# A minibinder along the strands of a β-barrel protein

Our target is a TonB-dependent receptor-like β-barrel domain-containing protein from Alteromonas sp., and the sequence here may be just one domain of it. The site is mostly β-sheet, centred on the target's C-terminal strand. A 72-residue minibinder lays its third strand alongside it, then reaches neighbouring surfaces with a loop and a helix. All the structures and binding effects we discuss are computed, not measured.

Target sequence: MVLDDIDLTRELKQVTNYSLGLRFPLSTDTALQIGFFTDNSNGVIDFDIPYQRVEAIDTRGISVAYETKLMGYPLTLGLYAKQGDGKVRYADVRYVEAITGVSLYPENDSNDVQSGEKSSVVIFASMDF

Starting binder: EEHIDPLIIILILGIDEDGNKRLFLYIRIDTYKLHDGDPPDELPDFDDVDEIIEEFLEEFPDVPVFVFFFRL

Here is the predicted structure of the unmutated complex.
Amino acid sequence: MVLDDIDLTRELKQVTNYSLGLRFPLSTDTALQIGFFTDNSNGVIDFDIPYQRVEAIDTRGISVAYETKLMGYPLTLGLYAKQGDGKVRYADVRYVEAITGVSLYPENDSNDVQSGEKSSVVIFASMDF
Amino acid sequence: EEHIDPLIIILILGIDEDGNKRLFLYIRIDTYKLHDGDPPDELPDFDDVDEIIEEFLEEFPDVPVFVFFFRL
Repeated sequence: MVLDDIDLTRELKQVTNYSLGLRFPLSTDTALQIGFFTDNSNGVIDFDIPYQRVEAIDTRGISVAYETKLMGYPLTLGLYAKQGDGKVRYADVRYVEAITGVSLYPENDSNDVQSGEKSSVVIFASMDF
Repeated sequence: EEHIDPLIIILILGIDEDGNKRLFLYIRIDTYKLHDGDPPDELPDFDDVDEIIEEFLEEFPDVPVFVFFFRL
């Protein structure tokens, strides 16, 4: 039966990430932080898994943070951005074709794997009081 | 070429076990560009949002967390 052949087990790989951060005190109450980092994916695209939803996109980024005080309370303001390229797999389309007989991607025996770009921009603020 | 741009806003106000208070605001926009086909409607990656919330809740249990998701 088709459902007996469906493997929903997620496969993961070991990843190594690197980061480097620098902190520059500017005054008694202020500092600037600059960081560089990786955020590598632990996802594995495996065609032996018929219905796989996985992202295999490695990213890298920078961060900037400003430490200060507002009315005597520690305040950190920052942002970071990361970007990367890689592959993703959304096998749900192929499963629908197999069950319904309706072709959503009729010309592609690997149409459930797509090349893609991922980027993120974050703004954050934290205050202790 | 098609992309999904989730907007994620997290606002947390917590008090730790020592009585320290922290306000945390986090605003994130992700962009996926997929070159070979139409993206599915279900492509926001929220696993790291859960990790951010879990790390905060380890220091500030029993705090309100407000998370908003928008598709741009």

Binder residues Lys21 to His35 run antiparallel to the target stretch from Phe129 back to Ser115, with alternate residues making backbone hydrogen bonds. We compare each variant with the template, meaning the best design so far, which at first is the starting binder.

## The helix and the paired strand

E1S+D48E is predicted to stabilize the complex. Binder position 1 has no lasting contact with the target as either Glu or Ser. In the helix, Asp48 only grazes the target's Lys82, whereas Glu48, a methylene longer, forms a salt bridge with it and hydrogen-bonds to the target's Tyr80. In exchange, Glu48 sits near the target's similarly charged Asp39, and binder Tyr26 gives up its own hydrogen bond to Tyr80. The extra reach is a plausible explanation, though the mutations are not tested apart. Both enter the template.

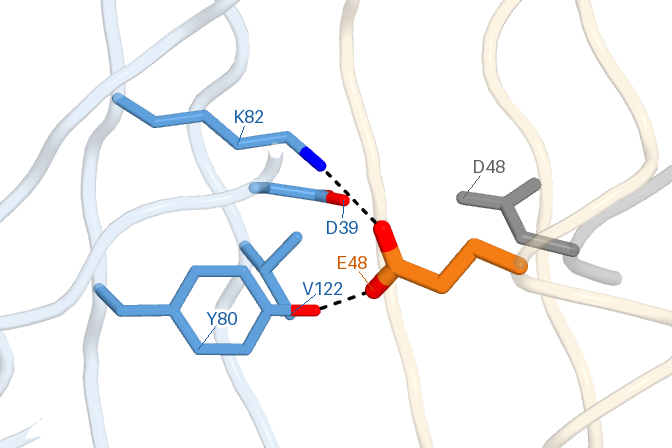
D48E beside target Asp39, Tyr80, Lys82 and Val122, with the old side chain in gray, the new one in orange and target residues in blue. In every panel, a dashed line is a polar contact in that particular model; the text counts only contacts that most of the models share.

R28F+E48R ranks worse, so we keep the template. There, Arg28 of the binder strand rests against the target's Val122, and Glu48 engages Tyr80 and Lys82. The variant cannot be placed reliably, so we have no new contacts to read. An arginine at 48 might be repelled by Lys82, but the phenylalanine could also be responsible.

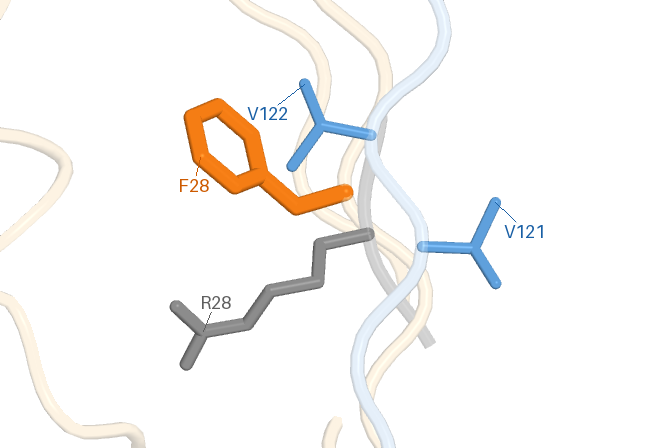
R28F with target Val121 and Val122.

F24I is less likely to bind, by the model. Phe24, in the binder's paired strand, lies against the target's Phe124, and with isoleucine the binding mode becomes uncertain. Isoleucine is hydrophobic and well suited to strands, so the result suggests that this spot needs something more, perhaps the reach and flat face of a ring.

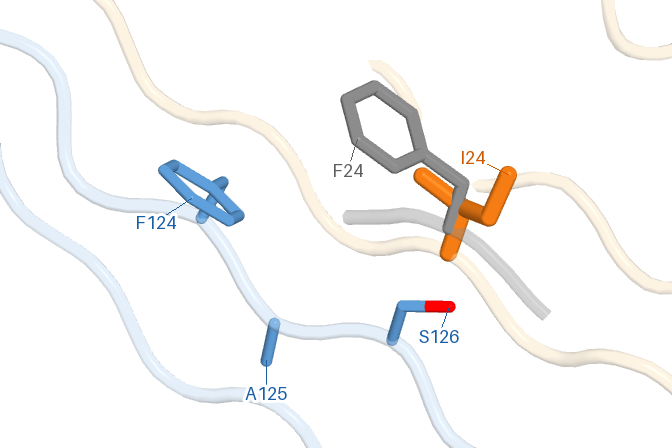
F24I with target Phe124, Ala125 and Ser126.

With K33R+P40V, the ranking is about unchanged, and neither mutation is kept. Binder residue 33 pairs with the target's Glu117 through its backbone, which arginine does just as lysine did. In the binder loop, valine takes over proline's nonpolar contact with the target's Tyr90. Binder Tyr32 loses its hydrogen bond to the target's Lys118, at no evident net cost.

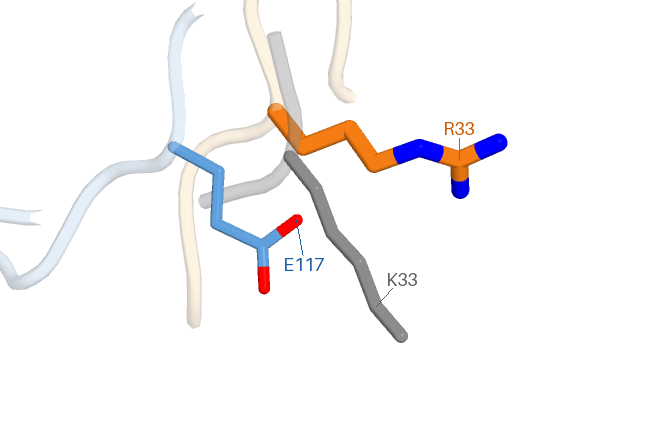
K33R with target Glu117.

F24S is expected to be a weaker binder than the template. Serine replaces the binder ring that covers the target's Phe124, and no dependable complex emerges. A small hydroxyl side chain presumably leaves that aromatic surface with little to lean on.

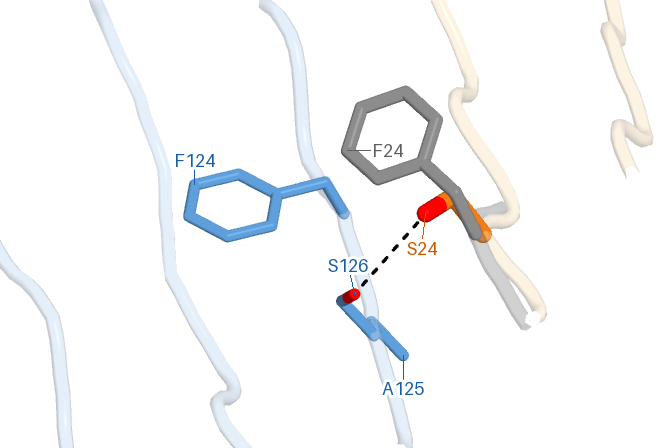
F24S near target Phe124, Ala125 and Ser126.

F24N is predicted to destabilize the complex, and the template keeps Phe24. Again we have no trustworthy structure of the variant. Asparagine has a flat end group, but it is short and polar, and so is probably a poor substitute for a phenyl ring against the target's Phe124.

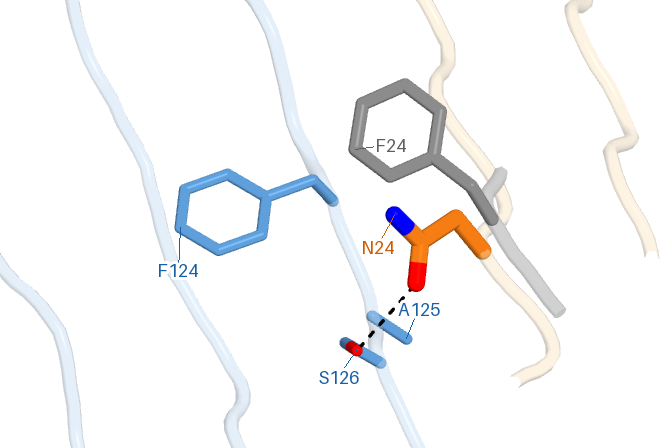
F24N alongside target Phe124, Ala125 and Ser126.

## The loop and its charged surroundings

D45H is about as likely to bind as the template, by the model, and is not adopted. Asp45 in the binder loop forms a salt bridge with the target's Lys118 but also lies near the target's negative Glu55. Histidine keeps no regular contact with the target, and binder Arg28 now sits near the positive Lys118. Attraction and repulsion may have been roughly balanced around the aspartate, leaving little to lose.

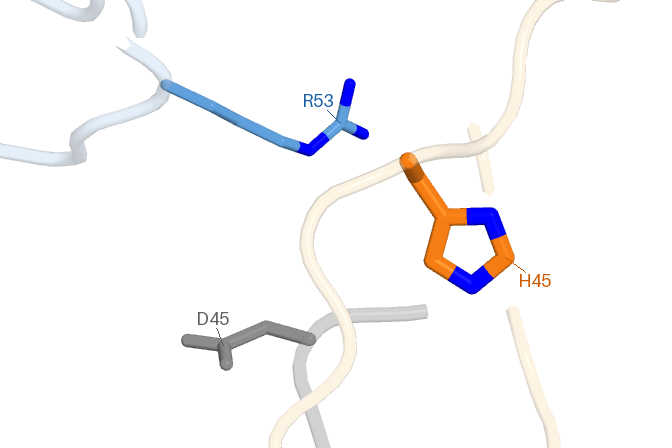
D45H with target Arg53, the old binder laid onto the new pose.

D38K is expected to be a stronger binder, and it becomes the template. Asp38 in the binder loop only brushes the target's Gln114, while Lys38 makes a hydrogen bond to it involving the backbone. That bond need not depend on lysine's charge, so the mutation may work by letting the loop settle differently. Relieving repulsion within this very acidic loop is another possibility.

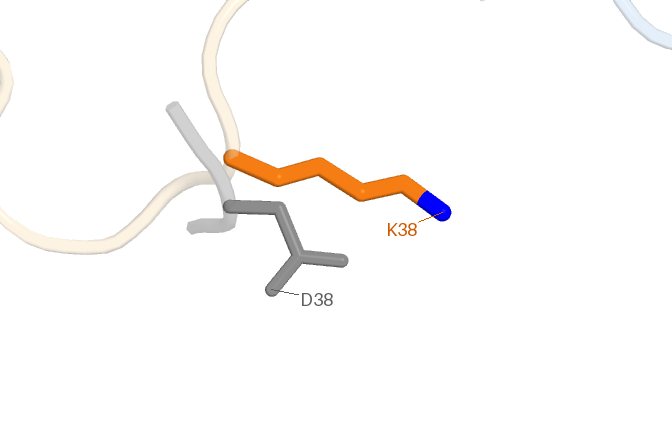
D38K, with no target residue close enough to be drawn.

D47E leaves the predicted stability of the complex essentially the same. In the template, Asp47 of the binder helix is only just in contact with the target's Arg10, and the longer glutamate forms a salt bridge with it. A new ion pair need not pay off, perhaps because water competes for both charges. We stay with Asp47.

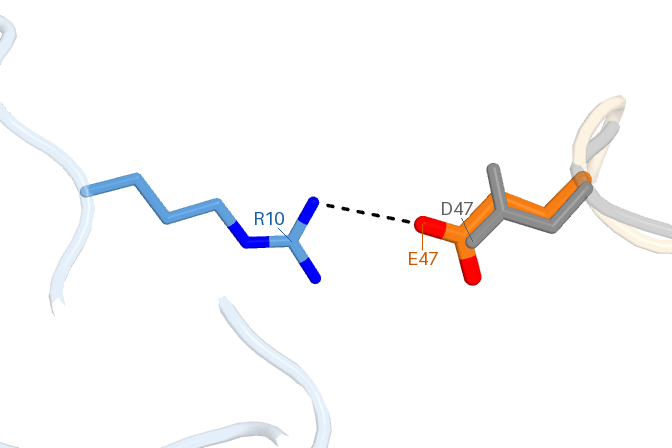
D47E with target Arg10.

## Side chains along the paired strand

Y26F ranks worse and is set aside. Either ring at binder position 26 contacts the target's Val122. Elsewhere, binder Ile27 gains contact with the target's Ile123, binder Pro39 with the target's Tyr90, and binder Lys38 makes a backbone hydrogen bond with the target's Asn108. Binder Glu48 is also no longer close to the target's Asp39. All this sounds favorable, and the tyrosine's hydrogen bond to Tyr80 is already absent from the template, so the contacts do not explain why removing the hydroxyl costs anything.

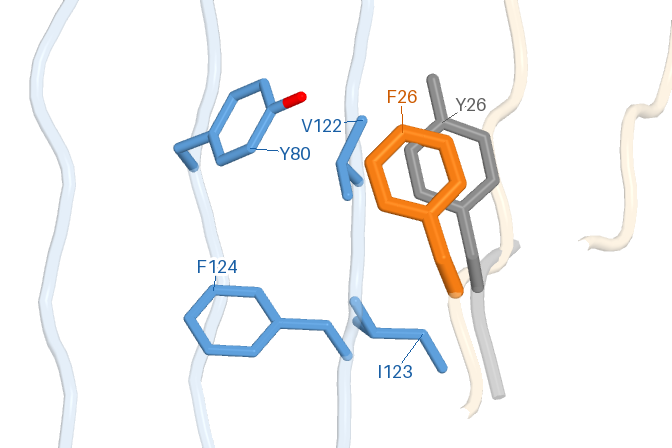
Y26F with target Tyr80, Val122, Ile123 and Phe124.

The model finds K33R+L34N less likely to bind, and the template stands. Arg33 preserves the backbone pairing with the target's Glu117. At the end of the binder strand, Leu34 skims target residues Gln114 to Gly116, whereas Asn34 hydrogen-bonds to Gln114. Binder His35 also gains a hydrogen bond and close contact with Glu117. Meanwhile, binder Tyr32 loses its hold on the target's Glu55 and its hydrogen bond to Lys118. With gains and losses mixed, the contacts offer no clear cause.

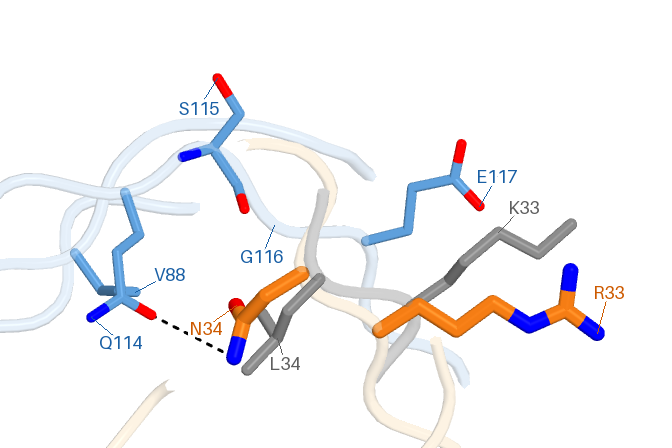
K33R+L34N with target Val88 and Gln114 through Glu117.

I29V+K33W is predicted to destabilize the complex, so we keep neither mutation. Both binder positions retain their backbone hydrogen bonds, 29 with the target's Val121 and 33 with its Glu117. The contacts therefore leave the result unexplained. Valine may fill less space within the binder, or tryptophan may suit an acidic neighbour less well than lysine does.

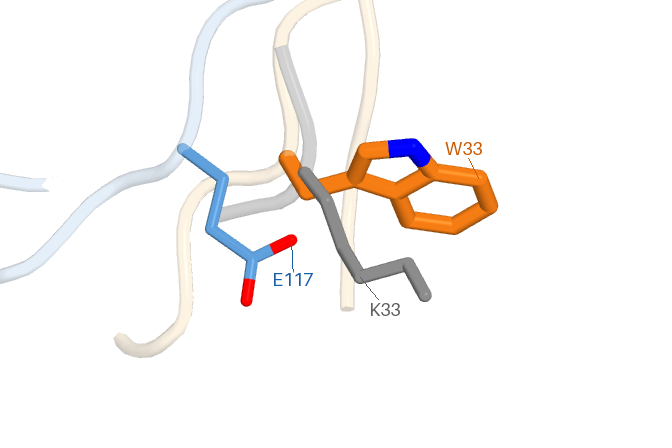
K33W with target Glu117.

R22A+L25K+E48L ranks far worse, and no credible placement is found for it. Alanine cannot make binder Arg22's salt bridge to the target's Asp128. Leucine cannot reproduce binder Glu48's polar bonds to the target's Tyr80 and Lys82. Lysine brings a charge to binder position 25, whose backbone pairs with the target's Ala125 in a hydrophobic stretch. Any of these could contribute, and the template is unchanged.

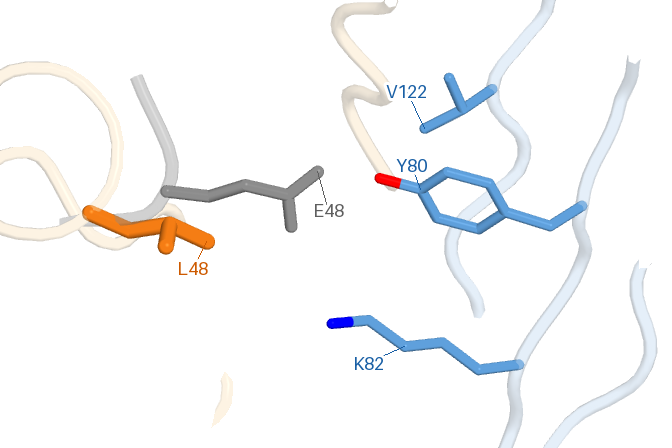
E48L with target Tyr80, Lys82 and Val122, the variant laid onto the earlier design's pose.

R22F is expected to bind about as well as the template, which we retain. The binder's salt bridge to the target's Asp128 disappears, and the phenylalanine only lightly meets target residues Met127 to Phe129. Binder Asp30 gains contact with the target's Lys118, while binder Phe24 loses its close contact with Phe124. So the salt bridge looks dispensable, and the value of Phe24 may extend beyond that one ring contact.

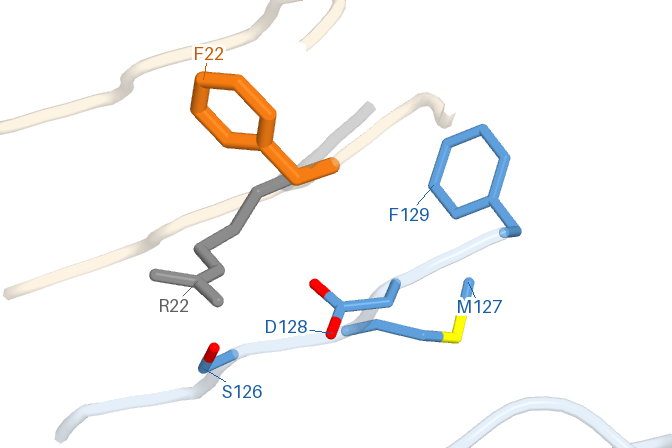
R22F with target Ser126, Met127, Asp128 and Phe129.

Y26R is far less likely to bind, by the model, and is dropped. Binder Tyr26 sits against the target's Val122, but with arginine there is no reliable arrangement to inspect. A flexible, charged side chain probably fits this nonpolar contact badly. Since phenylalanine also falls short, though by less, both the ring and its hydroxyl seem to matter.

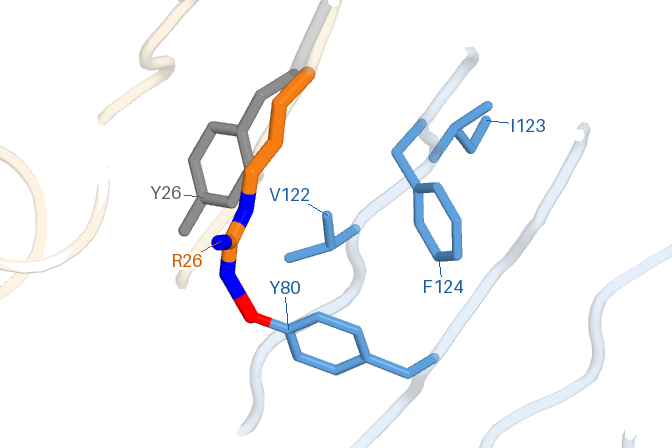
Y26R with target Tyr80, Val122, Ile123 and Phe124.

## Where strand and loop meet the target

F24A+P40N+L43E is expected to be a much weaker binder, and it is not carried forward. In the template, binder Phe24 meets the target's Phe124, Pro40 leans on its Tyr90, and Leu43 makes a backbone hydrogen bond with its Arg53. The variant's position on the target is unresolved. Losing the ring fits what we have seen at 24, but two nonpolar loop residues also turn polar, so we cannot apportion the cost.

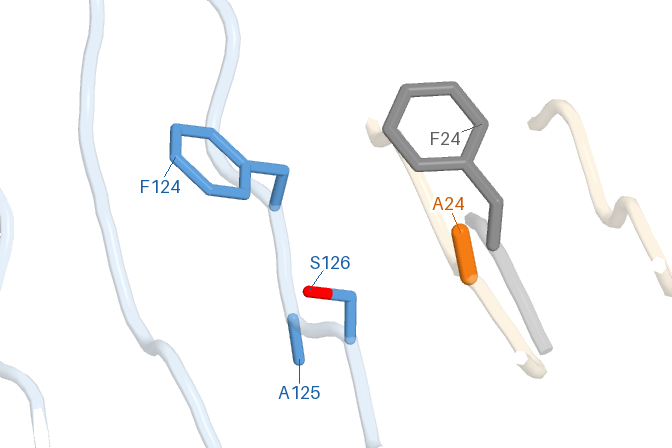
F24A with target Phe124, Ala125 and Ser126.

F24W ranks worse, leaving the template as it is. The binder's tryptophan rests against the target's Ser126 instead of Phe124, and binder Asp36 gains contact with the target's Gln114. Aromatic character alone is evidently not enough. With smaller and larger replacements both falling short, the likely lesson is that phenylalanine has the size and shape this position needs.

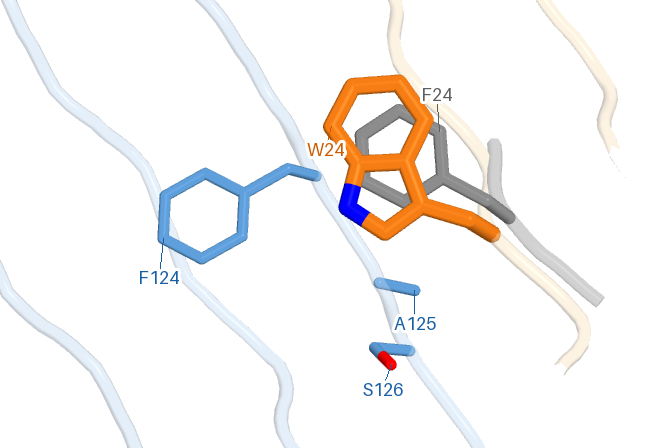
F24W beside target Phe124, Ala125 and Ser126.

L34N+H35K+D62E is predicted to stabilize the complex greatly, and it becomes the template. Binder Asn34 only grazes the target's Gln114 and Ser115. Lys35 keeps histidine's backbone pairing and close contact with Ser115, but not its contact with Gly116. Binder position 62 has no persistent target contact before or after. Farther away, binder Phe24 adds contact with the target's Ser126, and Glu48 settles against the target's Tyr80.

Binder Tyr32 loses the same contacts with the target's Glu55 and Lys118 as in K33R+L34N, which ranks worse, so those losses do not decide the outcome by themselves. A subtle reseating of the binder may help, but the contacts do not account for so large a gain, and no single mutation can take the credit.

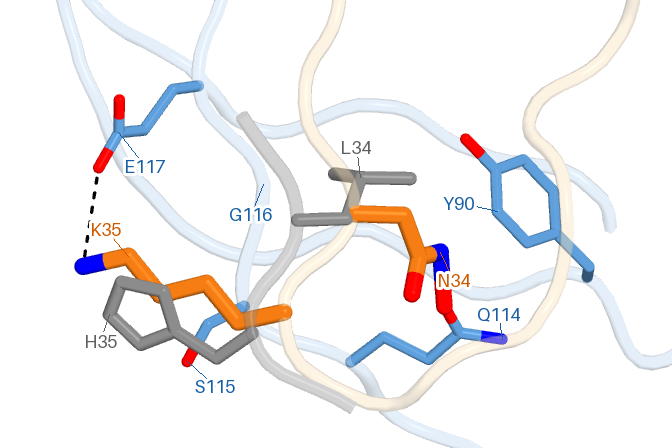
L34N+H35K with target Tyr90 and Gln114 through Glu117.

## What this target wants

The best design overall carries E1S+L34N+H35K+D38K+D48E+D62E. It ranks far better than the starting binder, and its interface is predicted with confidence.

Final binder: SEHIDPLIIILILGIDEDGNKRLFLYIRIDTYKNKDGKPPDELPDFDEVDEIIEEFLEEFPEVPVFVFFFRL

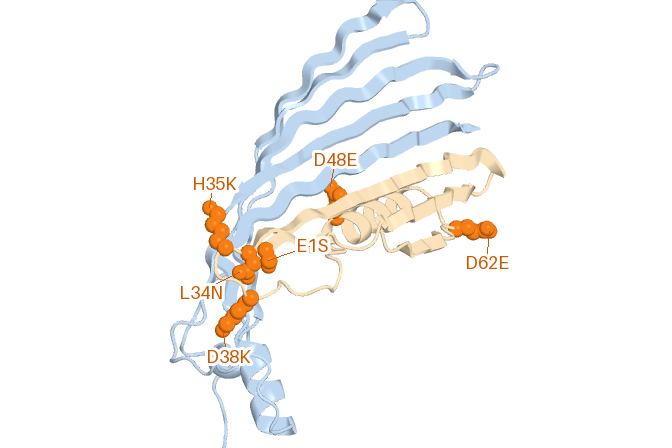
The whole final complex, with the target in pale blue, the binder in pale orange and side chains that differ from the start as orange spheres.

The predictions favor a long paired strand, with the odd-numbered binder residues from 21 to 35 hydrogen-bonding through their backbones to the target from Phe129 to Ser115. On that strand, the clearest side-chain preferences are phenylalanine at 24, against the target's Phe124 and Ser126, and tyrosine at 26, against its Val122. Binder Arg28 also covers Val122, and Asp30 hydrogen-bonds to the target's Ser120, though neither is tested alone.

Beyond the strand, they favor lysine over aspartate at binder position 38, where it ends up against the target's Tyr105 and Gln114. Glu48, which reaches the target's Tyr80, and Asn34 and Lys35, near its Gln114 and Ser115, are supported only as parts of combinations.

By the model, the things to avoid are small, polar, branched or oversized replacements at binder position 24, and phenylalanine or especially arginine at 26. Variants that remove the acid at 48 also fare poorly, though always alongside other mutations. Salt bridges at binder positions 22, 45 and 47 can come or go with little predicted effect, so the fit of the aromatic side chains along the paired strand deserves attention first.